# Mutations in a helical minibinder against the loader and inhibitor of phage G40P

The binder covers a mostly helical surface of the loader and inhibitor of phage G40P, from Eubacteriales, where aromatic side chains lie among many acidic ones.

Target sequence: MNIEKFREVIARRIYVEEISQGEWADGIEECQKKEIELLTEDIPTTIDFLKNECTADEYSWISEVIDDVVNIVPSKEFVQCYKDLMIKFPEECTKYNIAGSIESAEAILRWEAEHGEES

Starting binder, with 71 residues and three helices: MEEIIRIQKREARAVADDERFRELEREIDAIYERYKAAGGEGEMRAELNEAVKRLAKLARAHKRLLRKLNR

Computed backbone of the complex, before any changes:
């Protein structure tokens, strides 16, 4: 994963949130699309980033898109890594209900394991 | 898929429990029952996935609300 580009996209996501008070759906979705692309390009390096480089803010912003990541690349290792990090970022998990986002990602993994991907 | 639908309904209900949501809820339940009756056939899977995407948009509004409340 290109960490420098990812941090630029997160900085943009933060800016869009700030100037629009979260009300600019198109601007938010554009940022999230870029986050998802960067997160899914190479899952092993994304996992390494999560373990070694990821900040509390970055962890919380990624929670918006973990379902999208799992839908593109159904990686149990990615979801487990993200879930293990809850102990490092307890405040963010409470604020943004990250446990709920992880529950959703885990449900997607189980669905794909049981029924396979379409086509 | 039952788990995904349950989770998304819970998240969407947290933001809006109105007639639009209840109509979508009924639609998804009906599609899921037909999917199961068809033995999980690919054509019904595509219809189910599209309906779940619509529910997911409502569920994401809960995440945006939490972000707003913590700004």
């Amino acid at each position: 994963m290109n960490i420098e580009k990812f941090r630029e996209v997160i900085a943009r996501r933060i800016y869009v949130e700030e100037i629009s008070q979260g009300e600019w759906a198109d601007g938010i979705e554009e940022c999230q699309k870029k986050e998802i692309e960067l997160l899914t390009e190479d899952i092993p390096t994304t996992i390494d980033f999560l373990k070694n480089e990821c900040t509390a803010d970055e962890y919380s912003w990624i929670s918006e898109v973990i379902d999208d990541v799992v839908n593109i690349v159904p990686s149990k290792e990615f979801v487990q890594c993200y879930k293990d990090l809850m102990i490092k970022f307890p405040e963010e998990c409470t604020k943004y209900n990250i446990a709920g986002s992880i529950e959703s990602a885990e449900a997607i993994l189980r669905w794909e394991a049981e029924h396979g991907e379409e086509s | 898929m039952e788990e995904i639908i349950r989770i998304q309904k819970r998240e969407a209900r947290a933001v809006a429990d109105d007639e639009r949501f209840r109509e979508l809820e009924r639609e998804i339940d009906a599609i899921y029952e037909r999917y199961k009756a068809a033995g999980g056939e690919g054509e019904m899977r595509a219809e189910l996935n599209e309906a779940v995407k619509r529910l997911a948009k409502l569920a994401r509004a809960h995440k945006r609300l939490l972000r707003k409340l913590n700004r």

All structures and binding effects described here are computed, and none has been measured. Each variant is made from, and compared with, the best design so far; its mutations are discarded unless stated otherwise. Residues belong to the binder unless marked as the target's.

## Leu66 to Ser, Lys68 to Glu, Arg71 to Asn

This variant is predicted to destabilize the complex. At the original C-terminal end, Leu66 rests on target Tyr96, while Lys68 and Arg71 form salt bridges with target Glu23 and Glu17, respectively. The variant cannot be placed reliably, possibly because it loses both nonpolar surface and complementary charge.

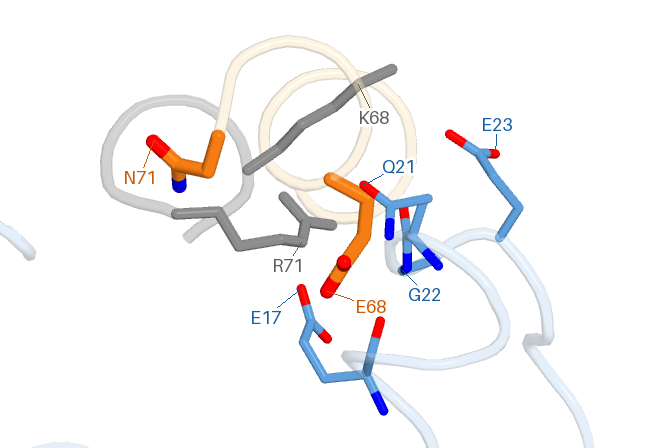
Arg71 to Asn and Lys68 to Glu on the earlier pose, with old side chains gray, new ones orange, and target Glu17, Gln21 and Glu23 blue. In every panel, a dashed line is a polar contact in that particular model; a bond that most other predictions lack is treated as absent in the text.

## Ile7 to Asn, Arg67 to Ile

The pair is expected to reduce affinity. Ile7 in helix 1 lies against target Glu103 and Ser104; Arg67 in helix 3 hydrogen-bonds to target Ser60 and pairs with target Glu64. The new contacts are uncertain, but isoleucine's side chain can supply neither polar interaction.

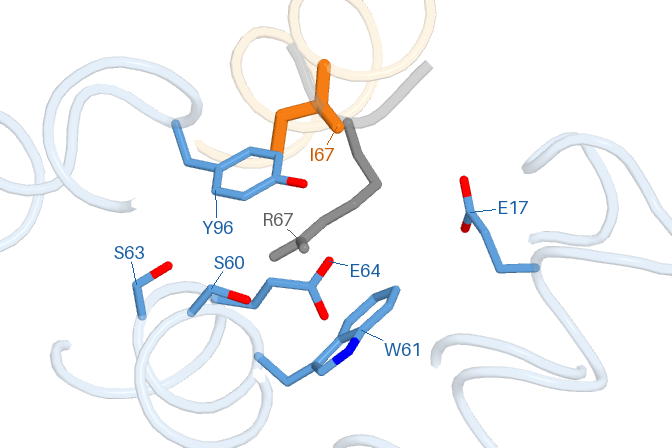
Arg67 to Ile on the earlier pose, near target Ser60, Trp61 and Glu64.

## Glu3 to His, Asn70 to Arg

These mutations are predicted to be deleterious. Glu3 forms a salt bridge with target Arg110, and at the other end of the chain Asn70 hydrogen-bonds to the backbone of target Lys95. Both links may suffer, although no dependable arrangement emerges.

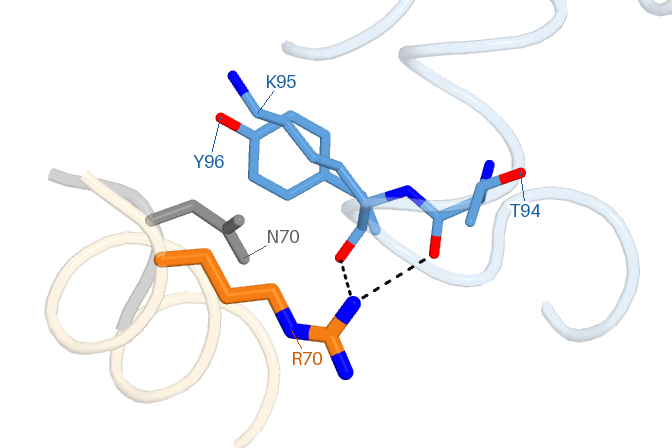
Asn70 to Arg beside target Lys95 and Tyr96.

## Glu3 to Pro, Arg6 to Ala, Arg71 to Ser

By the score, this variant is inferior, and its placement is unresolved. It removes the charged partners of target Arg110, Glu103 and Glu17, suggesting that salt bridges near the termini collectively help position the binder.

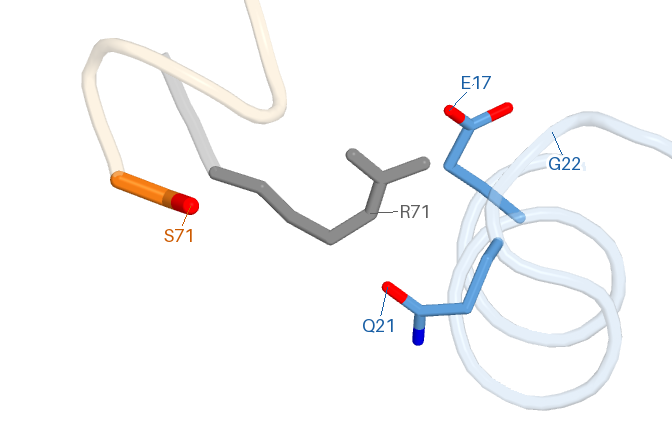
Arg71 to Ser near target Glu17 and Gln21.

## Glu11 to Tyr, Leu66 to Ser, Lys68 to Arg

Reduced affinity is expected, with no clear binding geometry. Glu11 in helix 1 only grazes target Asn97, and position 68 stays positive. Losing Leu66 from target Tyr96 is therefore a plausible cause, though not an isolated one.

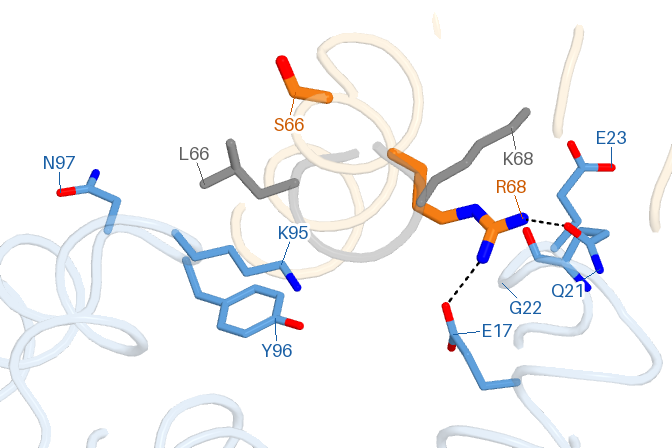
Lys68 to Arg and Leu66 to Ser near target Glu23 and Tyr96.

## Leu48 to Arg, Val52 to Ala

Together these mutations are predicted to stabilize the complex greatly, and both are carried forward. Neither helix 3 position previously held a steady contact. Arg48 now lies against target Trp111 and His115, while Ala52 touches target Trp111 and hydrogen-bonds through its backbone to target Asn71. Ala56 also settles against target Asp67 and Asp68, although Arg6 loses its salt bridge.

Arginine's flat, charged tip suits aromatic rings, and the smaller alanine may let the helix approach more closely. Their contributions cannot be separated.

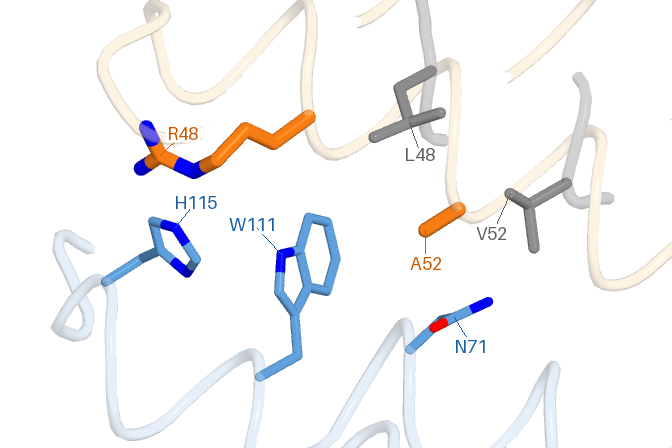
Leu48 to Arg and Val52 to Ala near target Asn71, Trp111 and His115, with the old binder on the new pose.

## Arg48 to Phe, Ala52 to Val, Lys57 to Glu

This combination is predicted to be strongly deleterious and yields no reliable complex. Phenylalanine removes the positive charge beside target Trp111, and valine restores bulk near target Asn71. Lys57 only brushes target Glu29, but glutamate there could be repelled.

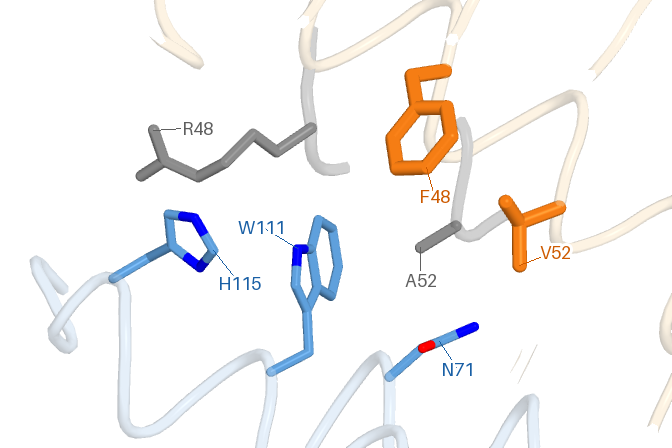
Arg48 to Phe and Ala52 to Val on the earlier pose, near target Asn71 and Trp111.

## Leu24 to Ile, Ala59 to Gln

A large reduction in affinity is expected. Leu24 in helix 2 has no persistent target contact, and Ala59 in helix 3 just reaches target Asp67. Glutamine might crowd that spot, but with the variant's position uncertain, the contacts explain little.

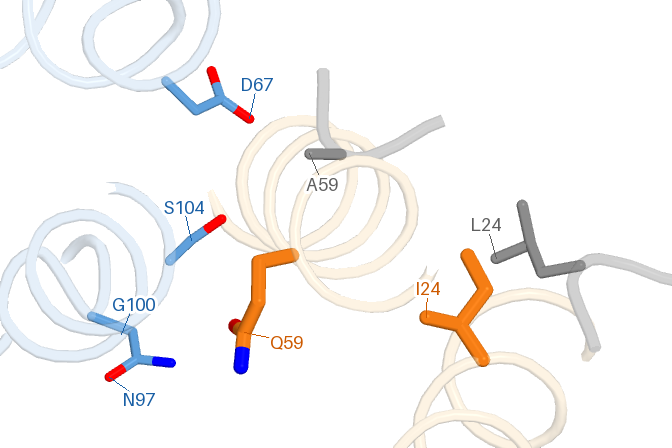
Ala59 to Gln and Leu24 to Ile, with target Asp67 and Ser104.

## Glu3 to Asn, Glu11 to His, Glu41 to Leu

The result is far inferior by the score and lacks a settled orientation. Glu3 pairs with target Arg110, Glu11 hydrogen-bonds to target Asn97, and Glu41 in helix 3 hydrogen-bonds to target Trp111 and His115. Removing the carboxylates probably disrupts these links.

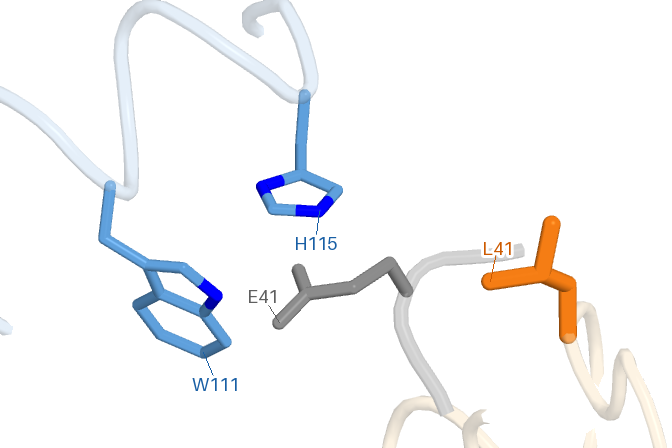
Glu41 to Leu on the earlier pose, beside target Trp111 and His115.

## Ile7 to Leu, His62 to Arg

These changes are predicted to destabilize the complex severely, leaving its geometry undefined. Leucine branches differently and may fit less well against target Glu103 and Ser104. His62 in helix 3 has no steady target contact, but its replacement could also be responsible.

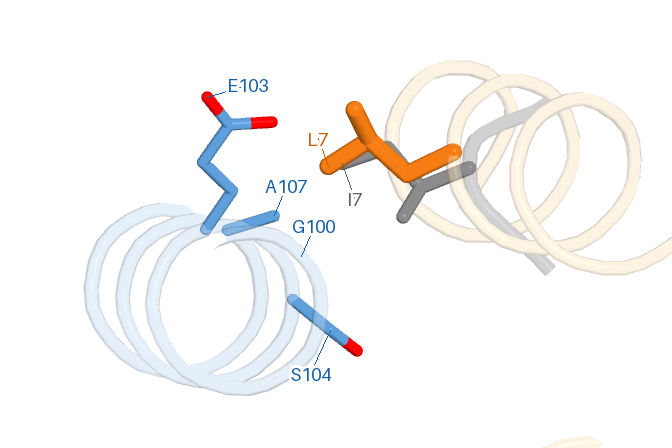
Ile7 to Leu near target Glu103 and Ser104.

## Glu41 to Ser, Arg48 to Leu

Affinity is expected to fall sharply. Both original residues engage target Trp111 and His115. No trustworthy placement is found, perhaps because serine is too short and leucine lacks the charge that favors aromatic faces.

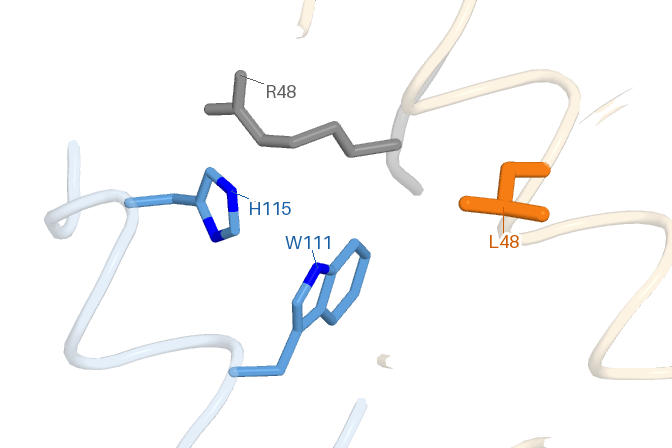
Arg48 to Leu on the earlier pose, beside target Trp111 and His115.

## Glu3 to Asp, Glu11 to Phe, Glu41 to Ser

A strongly deleterious effect is predicted, and the new contacts are unresolved. Aspartate keeps its charge but may fall short of target Arg110. Phenylalanine's side chain cannot hydrogen-bond to target Asn97, and serine may miss target Trp111.

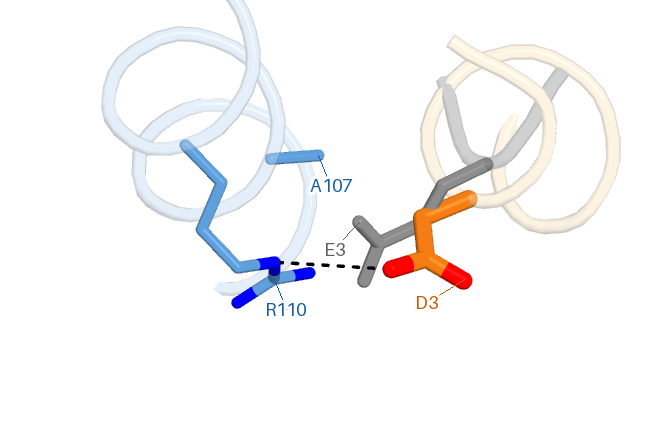
Glu3 to Asp near target Ala107 and Arg110.

## Arg10 to Leu, Arg48 to Leu, Lys63 to Ile

This variant is expected to reduce affinity greatly. Arg10 in helix 1 pairs with target Glu103, Arg48 covers target Trp111, and Lys63 in helix 3 hydrogen-bonds to target Ser63 and Ser101. Nonpolar replacements seem poorly matched to this acidic surface, and no convincing arrangement results.

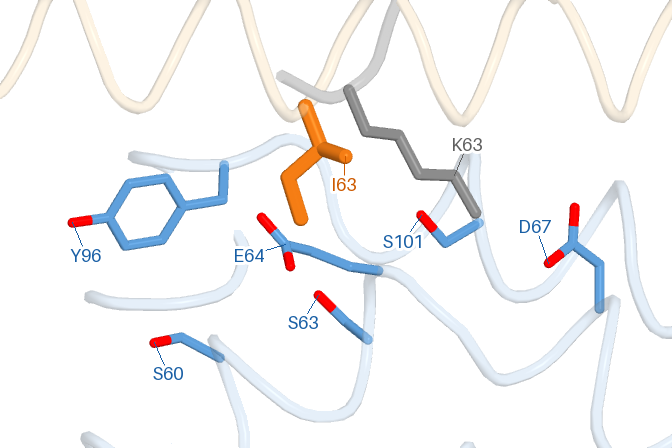
Lys63 to Ile among target Ser63, Glu64 and Ser101.

## Arg54 to Leu, His62 to Arg

By the score, the pair is far inferior. Neither helix 3 position steadily touches the target before or after mutation. Ala56 loses contact with target Asp68, which hardly explains so large an effect.

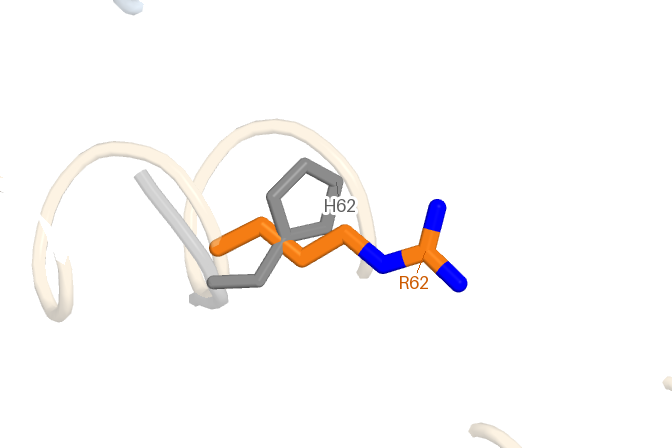
His62 to Arg, with no target residue close enough to draw.

## Gln8 to Ala, Arg45 to Lys, Glu47 to Ala

These mutations are expected to enhance affinity, and all join the best design so far. In helix 1, position 8 gives up a faint contact with target Asp67. In helix 3, position 45 shifts from grazing the target's C-terminal tail to grazing target Trp111, and position 47 still has no steady partner.

The benefit may be indirect. Arg6 regains its salt bridge with target Glu103, Arg10 hydrogen-bonds to the backbone of target Gly100, and Met44 meets target His115. In exchange, Met1, Ile4 and Glu11 release target Trp111, Ile108 and Asn97, respectively.

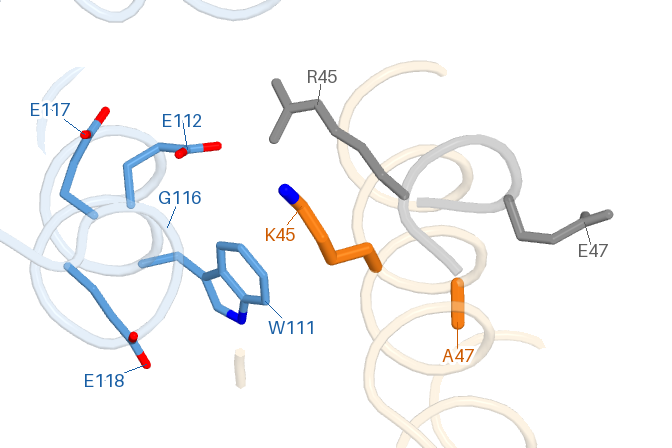
Arg45 to Lys and Glu47 to Ala, with target Trp111, Glu117 and Glu118.

## Ala56 to Arg, Lys63 to Arg

Severe destabilization is predicted, without a reliable binding mode. Ala56 sits against target Asp67, while Lys63 hydrogen-bonds to target Ser101 and the backbone of target Tyr96 and Asn97. Despite its suitable charge, arginine may be too bulky at one or both sites.

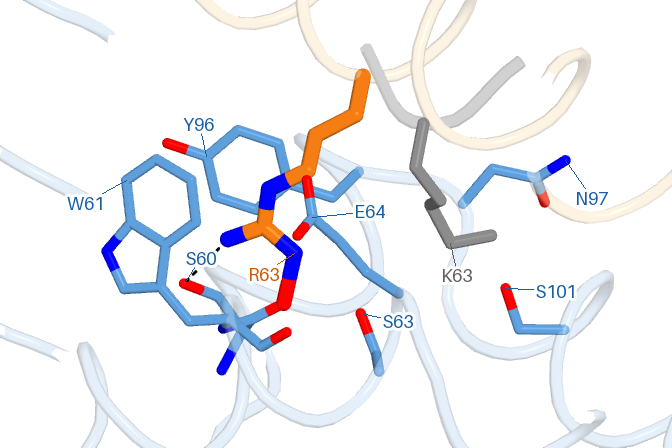
Lys63 to Arg among target Tyr96, Asn97 and Ser101.

## Tyr35 to Asn, Ala59 to Ser

This pair is predicted to be highly deleterious. Tyr35 in helix 2 lies against target Trp111 and hydrogen-bonds to it, whereas asparagine scarcely reaches it. Ser59 gains a hydrogen bond to target Asp67, and Arg60 one to target Gln32, but Met44 leaves target His115. The new bonds apparently cannot offset the lost packing.

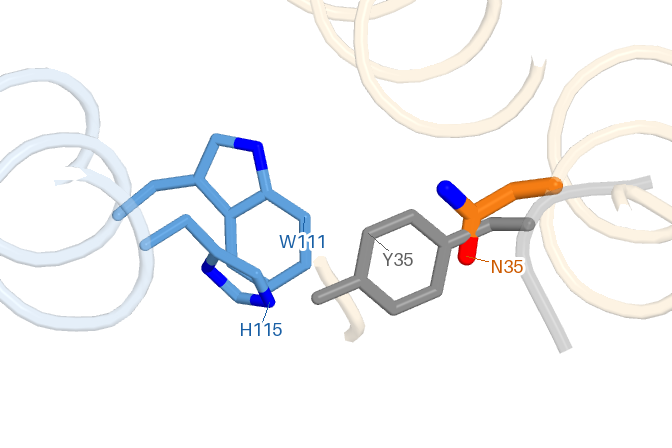
Tyr35 to Asn near target Trp111 and His115.

## Ile4 to Lys, Arg48 to Thr, Arg60 to His

Much lower affinity is expected. Ile4 in helix 1 nestles against target Ala107 and Trp111, while Arg48 and Arg60 in helix 3 form salt bridges with target Glu112 and Asp68. Placing charge on a nonpolar patch and removing both arginines may explain why no clear interface emerges.

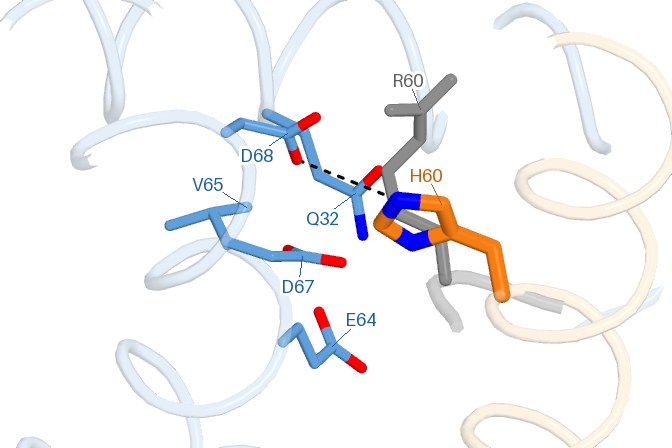
Arg60 to His near target Asp67 and Asp68.

## The final design and what the target favors

The best design overall carries Gln8 to Ala, Arg45 to Lys, Glu47 to Ala, Leu48 to Arg and Val52 to Ala. It is far superior to the start by the score, and its interface is modelled with confidence.

Final sequence: MEEIIRIAKREARAVADDERFRELEREIDAIYERYKAAGGEGEMKAARNEAAKRLAKLARAHKRLLRKLNR

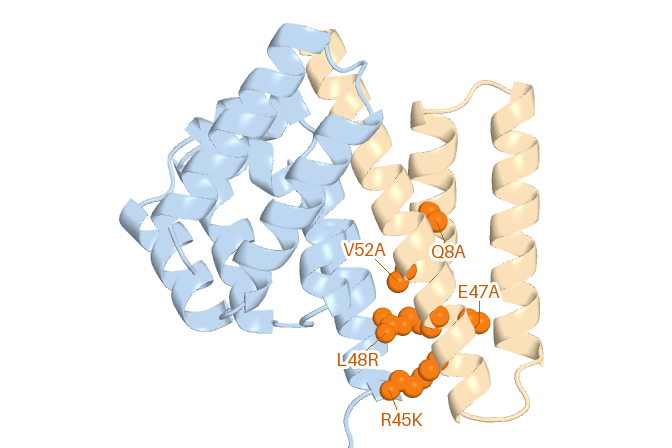
The final complex, with the target pale blue, the binder pale orange and mutated side chains as orange spheres.

Because every variant combines mutations, individual preferences are inferred. The predictions favor surrounding target Trp111 with nonpolar Ile4, aromatic Tyr35 and long, cationic Arg48. They favor small residues at positions 52 and 56, where helix 3 passes target Asn71 and Asp67, and hydrophobic packing from Ile7 and Leu66.

Lys63, Arg67 and Asn70 supply hydrogen bonds to the target's backbone. Basic residues at positions 6, 10, 60, 68 and 71 complement its carboxylates, while Glu3 pairs with target Arg110. The predictions argue against stripping these charges, crowding the close-fitting face of helix 3, or trading aromatic packing for small polar side chains.